Engineer: The target is a CBS domain-containing protein from Phycisphaerae, and the starting design is a minibinder of 63 residues.

Target: MTTTTQATIETIMTRNPVVISMGTSLAELAEVLEGNQISGVPVVDPHEQIVGVVSKTDLVSRLVEGGRAGFLPDLARAASDLEEPLGSVDDIMTGDPVTAVPTDSIASVARRMASECVHRVIVIDAERRPVGVVTTLDVLGVFPG

Starting design: PRILPVTLDGIPYIITIDYPAGRRPRPRFRRADDAPAAADAGLTPREYRRLRLVYILYHLINN

Computed backbone of the complex, before any changes:
């Protein structure tokens, strides 16, 4: 039995995604990403409705200037910057994230990923609460080797 | 294990990352002057938090 691109996205999505609240500090974001071994996380409002998505790339780009190669002295400086109340996930997240619903076909979501140039889509329910996450690797896994 | 020498506010520290088989990497932190067996012990909460953030950023960039 193989999953086809005509099957729904819920058949391949990662369920019960880790989410983070608006206003969460960048230091806590770093802890969440590392602790859960994930590269990105949906941001939700007080009603648990999606408002954005934030990734390790967003965090690293904010804290470590491009062109520095990300070496230890630059990381020590970035870590010190995280200790100060410099901002929250709200300041670096992508608002209006690309979303899908569980019944969307895998093919349609793959097309959205390509056209929107995103590596991750947040699956939401009818009330816009995150219920899953799909990555490009999840979609690629549908194709037999 | 991987050894990362780090200086914070002019004070040298050592981050040691253990790679146990089948488990997540485990960082340990100490001041460079302290004996290796003193890892984590004797650090202020602020020192520990800052070193842990360095480790997290290192991990996120390299993985």
């Amino acid at each position: 039995m193989t999953t086809t691109t005509q099957a729904t996205i819920e058949t391949i999505m990662t369920r019960n995604p880790v989410v983070i609240s608006m206003g969460t500090s960048l230091a806590e974001l770093a802890e969440v990403l590392e602790g859960n071994q994930i590269s990105g996380v949906p941001v939700v409002d007080p009603h648990e409705q999606i408002v954005g998505v934030v990734s390790k790339t967003d965090l690293v780009s904010r804290l470590v200037e491009g062109g520095r190669a990300g070496f230890l002295p630059d990381l020590a400086r970035a870590a010190s910057d995280l200790e100060e109340p410099l901002g929250s996930v709200d300041d670096i997240m992508t608002g209006d994230p690309v979303t899908a619903v569980p019944t969307d076909s895998i093919a349609s979501v793959a097309r959205r990923m390509a056209s929107e140039c995103v590596h991750r889509v947040i699956v939401i329910d009818a009330e816009r609460r995150p219920v899953g996450v799909v990555t490009t690797l999840d979609v690629l896994g549908v194709f037999p080797g | 294990p991987r050894i990362l020498p780090v200086t914070l506010d002019g004070i040298p520290y050592i981050i040691t990352i253990d790679y146990p088989a089948g488990r997540r990497p485990r960082p340990r932190f100490r001041r460079a002057d302290d004996a290796p067996a003193a890892a984590d012990a004797g650090l202020t909460p602020r020192e520990y938090r800052r070193l842990r953030l360095v480790y997290i950023l290192y991990h996120l960039i390299n993985n």

How does it sit?

Analyst: Every structure and outcome here is computed from modelled interfaces, and none is measured. The binder's helix lays Leu53, Ile56, Leu57, Leu60 and Ile61 against a largely nonpolar, helical surface that includes the target's Ala27, Ala30, Val60, Leu75 and Ala79. Binder arginines pair with the target's Glu31, Glu34 and Glu83, and the binder's first strand reaches the target's Leu72 and Ala76.

Engineer: The first step swaps valine 6 to isoleucine in that strand, with arginine 49 to lysine and isoleucine 56 to arginine in the helix. What happens?

Analyst: Predicted affinity falls sharply. In the parent sequence, Val6 grazes the target's Ala76, Arg49 pairs with its Glu83, and Ile56 rests on its Ala30, Glu31 and Glu34. The variant has no reliable pose. Despite the nearby acids, arginine may be a poor cover for that alanine, though any of the swaps could be responsible.

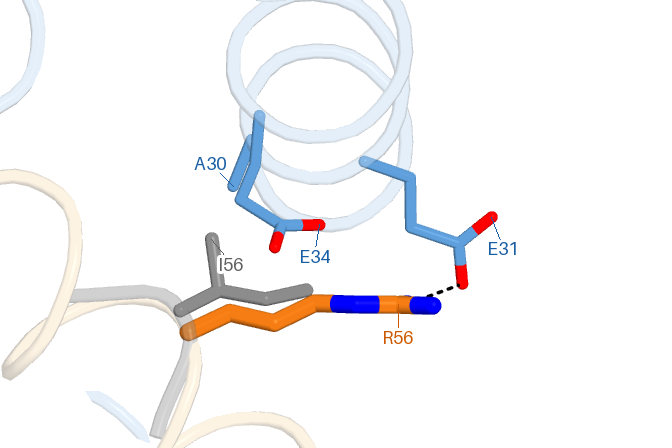
Isoleucine 56 to arginine beside the target's Ala30, Glu31 and Glu34, with the old side chain gray, the new one orange and target residues blue. Here and below, any dashes link polar atoms that lie close in one sampled model; the text counts only contacts that most of the models share.

Engineer: What about arginine 24 to tryptophan, in a loop, with isoleucine 56 to methionine?

Analyst: That is a predicted loss. The binder's Arg24 hydrogen-bonds to the backbone of the target's Gly35 and leans on its Gln37. Tryptophan may lack the reach for that bond, and methionine is floppier than isoleucine, but the model cannot place the variant well enough to tell.

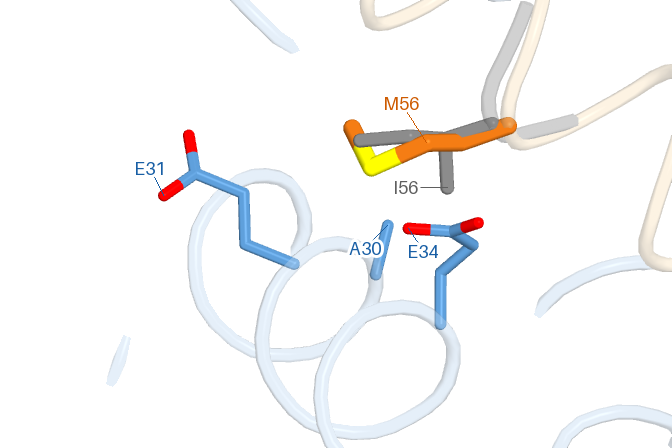
Isoleucine 56 to methionine, with the target's Ala30, Glu31 and Glu34.

Engineer: And arginine 24 to asparagine with arginine 49 to tyrosine?

Analyst: It underperforms in silico, with no trustworthy pose. Asparagine is probably too short to reach the target's Gly35, and tyrosine cannot form the salt bridge to its Glu83. The parent sequence stays.

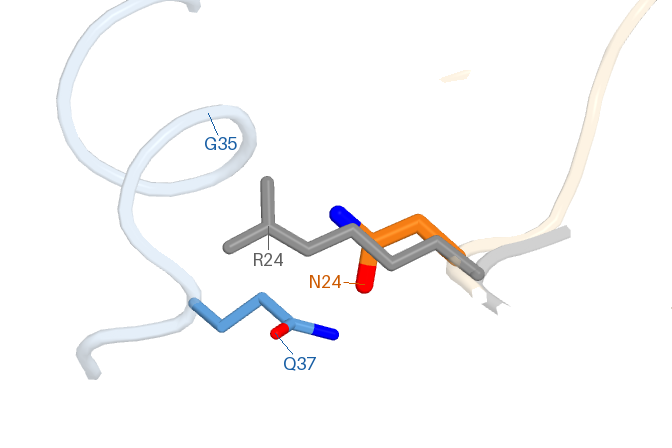
Arginine 24 to asparagine, laid onto the earlier design's pose, near the target's Gly35 and Gln37.

Engineer: Next are leucine 53 to phenylalanine and isoleucine 56 to leucine, both in the helix.

Analyst: This design is more likely to bind, by the model, and becomes the parent sequence. Phe53 keeps leucine's contacts with the target's Ala27, Ala79 and Leu82 and adds Ala30, Leu63 and Ala78. Small alanines plausibly leave room that the ring fills. The binder's Leu56 keeps isoleucine's partners, its Leu57 shifts toward the target's Leu59, Leu63 and Leu75, and its Arg50 loses a salt bridge to the target's Glu83. Neither swap can take sole credit.

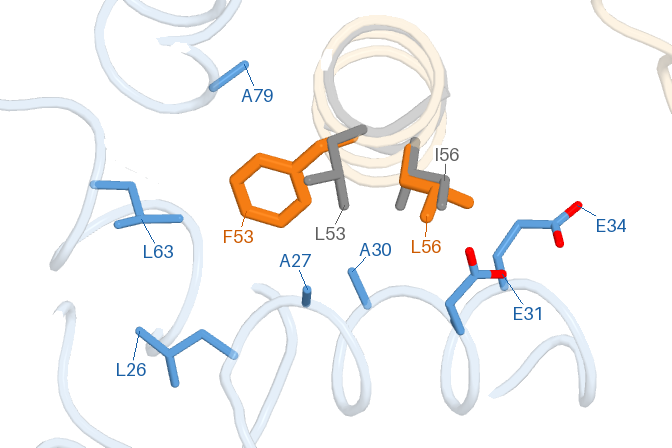
Leucine 53 to phenylalanine and isoleucine 56 to leucine, with the target's Ala27, Ala30, Glu34, Leu63 and Ala79.

Engineer: How do arginine 50 to isoleucine and phenylalanine 53 to glutamate fare?

Analyst: They are computed to be strongly unfavorable, and no dependable pose emerges. Glutamate would bring a charge into the ring's nonpolar pocket, while isoleucine's side chain cannot replace Arg50's hydrogen bonds to the backbone of the target's Ala79 and Ser80.

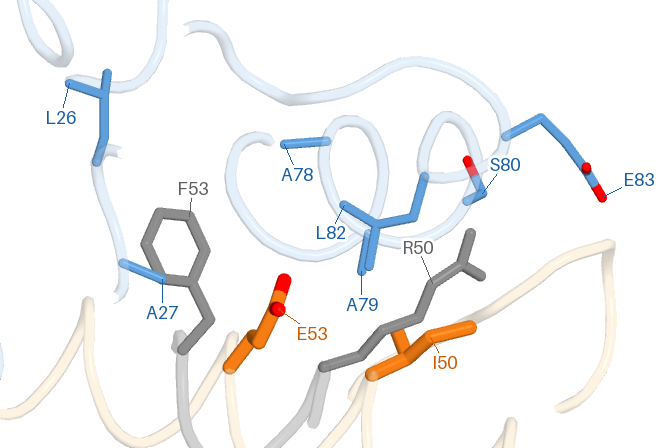
Phenylalanine 53 to glutamate and arginine 50 to isoleucine, near the target's Ala27, Ala79, Ser80 and Leu82.

Engineer: Take arginine 52 to glutamate and tyrosine 55 to arginine, also in the helix.

Analyst: The predicted loss is large. The binder's Arg52 forms salt bridges with the target's Glu31 and Glu34, so reversing its charge probably turns attraction into repulsion. Tyr55 only brushes the target's Glu34, and with the variant's pose uncertain, there is no evidence that Arg55 compensates.

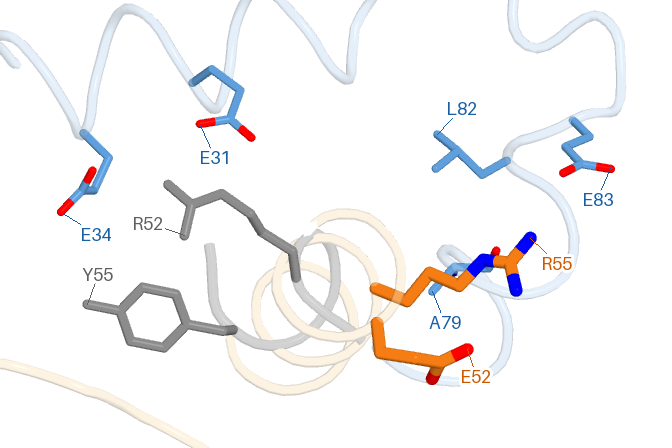
Arginine 52 to glutamate and tyrosine 55 to arginine, laid onto the earlier design's pose, with the target's Glu31 and Glu34.

Engineer: Suppose tyrosine 55 to arginine comes with arginine 52 to tyrosine and phenylalanine 53 to isoleucine.

Analyst: The result is far less likely to bind, by the model, which finds no convincing placement. A neutral residue at 52 also forfeits the salt bridges, and isoleucine probably fills less of the pocket than the ring does.

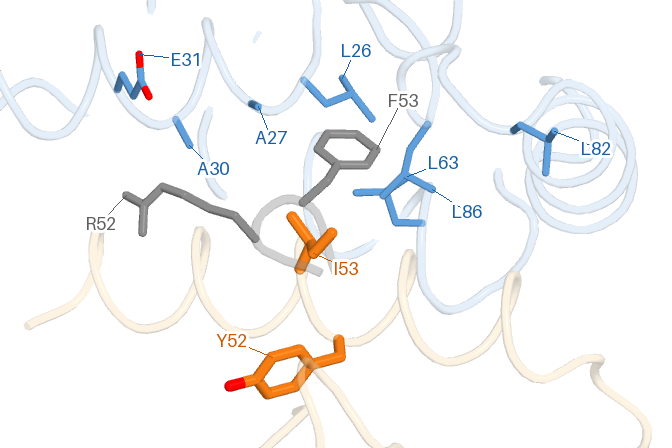
Phenylalanine 53 to isoleucine and arginine 52 to tyrosine, with the target's Ala27, Ala30, Glu31 and Leu63.

Engineer: Near the binder's C-terminus, what of leucine 60 to phenylalanine and asparagine 63 to glutamine?

Analyst: Predicted affinity rises, and both swaps carry forward. Leu60 touches the target's Ala30, Leu33 and Lys56; Phe60 gives up Leu33 but reaches Glu34 and Leu59. The binder's Phe53 now meets that same leucine. Gln63 hydrogen-bonds to the target's Lys56, where asparagine had a backbone-mediated bond. Broader packing, the longer amide or both may account for the gain.

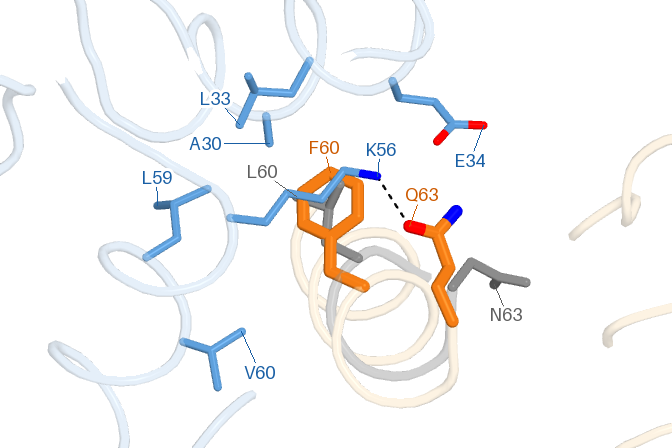
Leucine 60 to phenylalanine and asparagine 63 to glutamine, with the target's Ala30, Leu33, Glu34, Lys56 and Leu59.

Engineer: Now valine 6 to glutamine and leucine 8 to methionine in the strand, plus arginine 50 to tyrosine.

Analyst: That underperforms badly in silico. In the parent sequence, Val6 and Leu8 lie against the target's Leu72 and Ala76 respectively, and Arg50 hydrogen-bonds to its Ser80. Glutamine may be too polar for that patch, and tyrosine may miss the bond, but there is no credible pose to check.

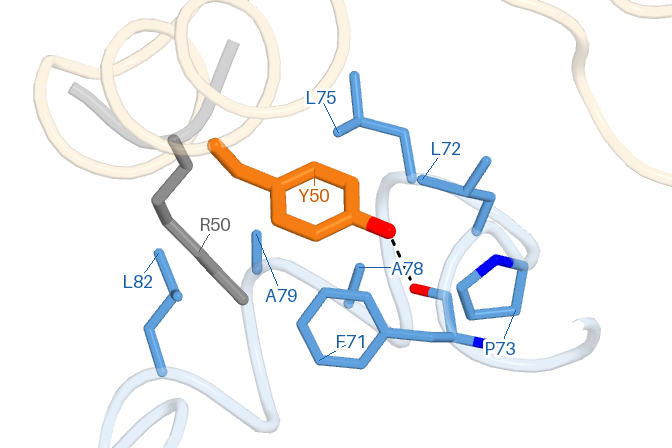
Arginine 50 to tyrosine, with the target's Leu72, Leu75, Ala79 and Leu82.

Engineer: What do arginine 46 to glutamine and histidine 59 to asparagine do in the helix?

Analyst: Predicted affinity drops steeply, and the pose becomes unreliable. Arg46's salt bridge with the target's Glu83 is given up, while His59 has only a glancing contact with its Glu34. Those contacts don't establish which swap matters.

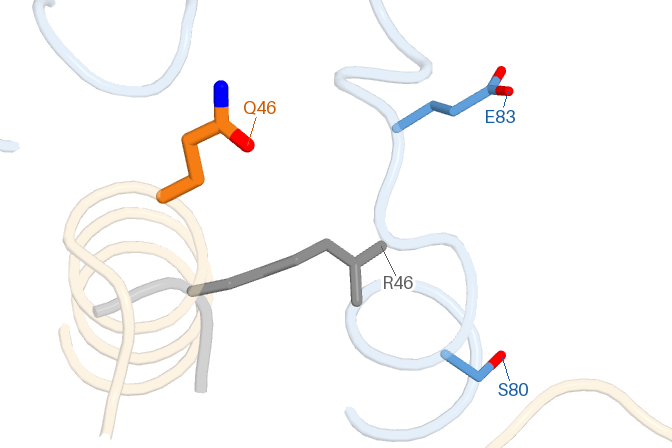
Arginine 46 to glutamine, near the target's Ser80 and Glu83.

Engineer: And arginine 24 to tyrosine with phenylalanine 60 to leucine?

Analyst: A large predicted loss, with no settled pose. In this parent sequence, Arg24 holds the target's Glu34 by a salt bridge and a backbone hydrogen bond. Tyrosine removes the charge, and leucine probably gives back the ring's contact with the target's Leu59. Earlier designs dock with Leu60, so that swap alone is a doubtful explanation.

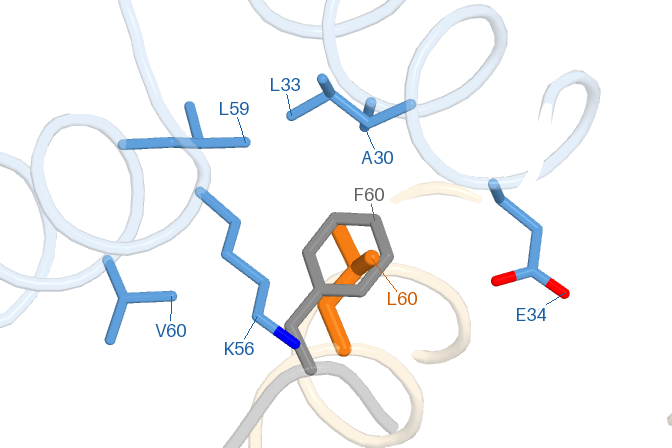
Phenylalanine 60 to leucine, with the target's Ala30, Glu34, Lys56 and Leu59.

Engineer: How about arginine 24 to valine, arginine 52 to asparagine and phenylalanine 53 to tyrosine?

Analyst: The set is computed to be highly unfavorable. It removes salt bridges to the target's Glu34 and Glu31 and adds a hydroxyl to a ring surrounded by the target's Leu26, Ala27, Leu59 and Leu82. Each change could hurt, and the variant cannot be placed with confidence.

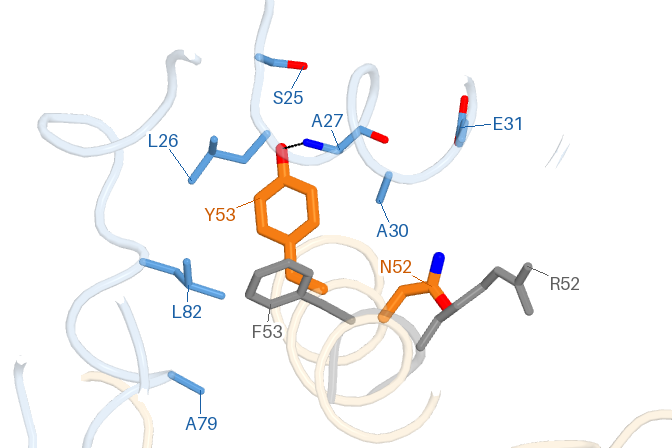
Phenylalanine 53 to tyrosine and arginine 52 to asparagine, with the target's Leu26, Ala27, Glu31 and Leu82.

Engineer: This step has leucine 57 to methionine and isoleucine 61 to leucine, both in the helix.

Analyst: Predicted affinity is essentially unchanged, so the parent sequence stays. Met57 meets the target's Leu59, Leu63 and Leu75 just as leucine does. Leu61 keeps the target's Val60 and Leu75 and adds its Ala69, while the binder's Phe53 loses the target's Leu59. This patch seems to accept nonpolar side chains of different shapes.

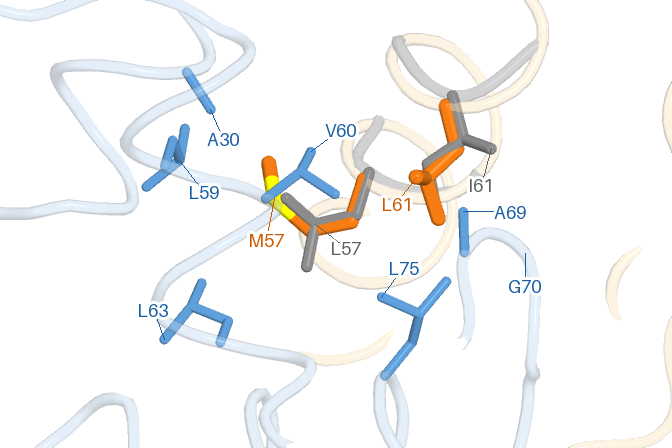
Leucine 57 to methionine and isoleucine 61 to leucine, with the target's Leu59, Val60, Leu63, Ala69 and Leu75.

Engineer: What comes of arginine 24 to glutamate, arginine 52 to histidine and leucine 56 to phenylalanine?

Analyst: The design is much less likely to bind, by the model, and its pose is unresolved. Glu24 would face the target's Glu34 with a like charge, and mostly neutral histidine is a poor partner for its Glu31. A ring at 56 may also crowd the target's Ala30.

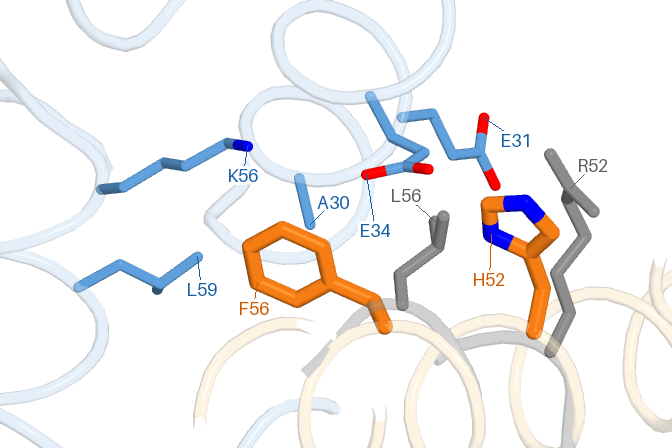
Leucine 56 to phenylalanine and arginine 52 to histidine, with the target's Ala30, Glu31 and Glu34.

Engineer: Then leucine 4 to alanine in the strand, with arginine 46 to glutamine and leucine 57 to valine?

Analyst: This outperforms the parent sequence in silico and replaces it. Ala4 still touches the target's Leu72. Gln46 trades the salt bridge with the target's Glu83 for a hydrogen bond to its Glu84. Val57 keeps the target's Leu63 and gains its Val60, leaving its Leu59 and Leu75.

Elsewhere, Val6 gains the target's Pro73 and Ala76, and Leu8 its Ala79, although Arg24 loses its backbone bond and Arg50 lets go of the target's Ser80. Smaller side chains may let the strand settle closer. Gln46 also appears in the losing pair with Asn59, so the arginine is evidently dispensable in some settings.

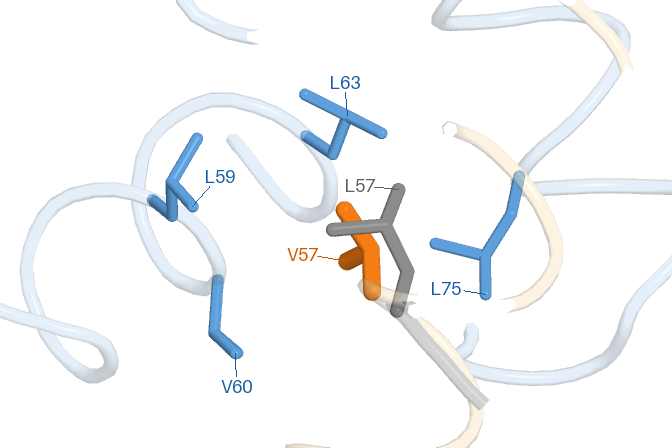
Leucine 57 to valine, with the target's Leu59, Val60, Leu63 and Leu75.

Engineer: What about leucine 8 to aspartate, glutamine 46 to leucine and phenylalanine 53 to leucine?

Analyst: Predicted affinity falls a long way, leaving no reliable pose. Aspartate would put a charge against the target's Ala76 and Ala79, and Leu46's side chain cannot hydrogen-bond to its Glu84. Leu53 probably underfills a pocket that now extends to the target's Leu86.

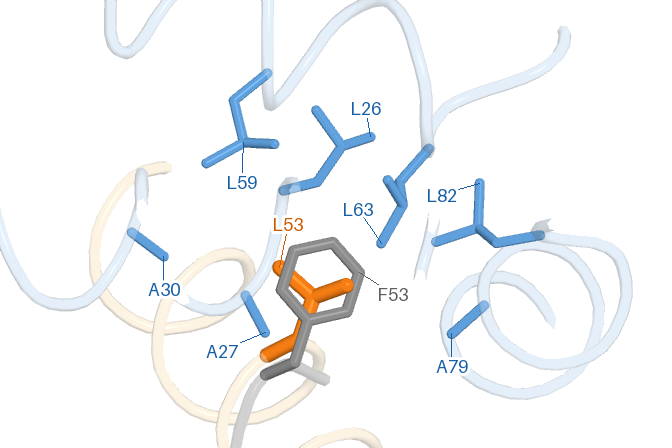
Phenylalanine 53 to leucine, with the target's Leu26, Ala30, Leu59, Leu63, Ala79 and Leu82.

Engineer: Which design is best overall?

Analyst: The one carrying Ala4, Gln46, Phe53, Leu56, Val57, Phe60 and Gln63. Its modelled interface is confident, and it is a large predicted gain over the start.

Final design: PRIAPVTLDGIPYIITIDYPAGRRPRPRFRRADDAPAAADAGLTPQEYRRLRFVYLVYHFINQ

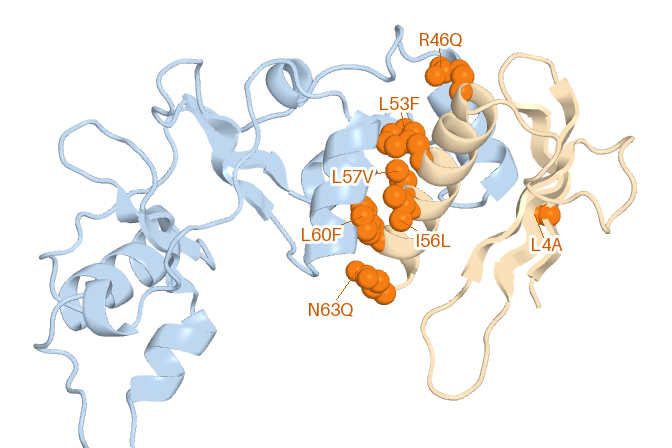
The whole final complex, target pale blue and binder pale orange, with side chains that differ from the start as orange spheres.

Engineer: So what does this target want from a binder?

Analyst: The predictions favor a nonpolar helix face, with phenylalanine at 53 among the target's Leu26, Ala27, Leu63 and Ala79, and another at 60 against its Ala30 and Leu59. They favor leucine at 56, modest nonpolar side chains at 57 and 61, and Ala4, Val6 and Leu8 along the target's surface from Leu72 to Ser80.

Around that core, they favor arginines at 24, 52 and 50, facing the target's Glu34, Glu31 and Glu84 respectively, with glutamines at 46 and 63 bonding to its Glu84 and Lys56. They disfavor charges in the nonpolar patches, acids opposite the target's glutamates, and smaller or more polar residues at 53. Because the swaps come in groups, each single-position preference remains an inference.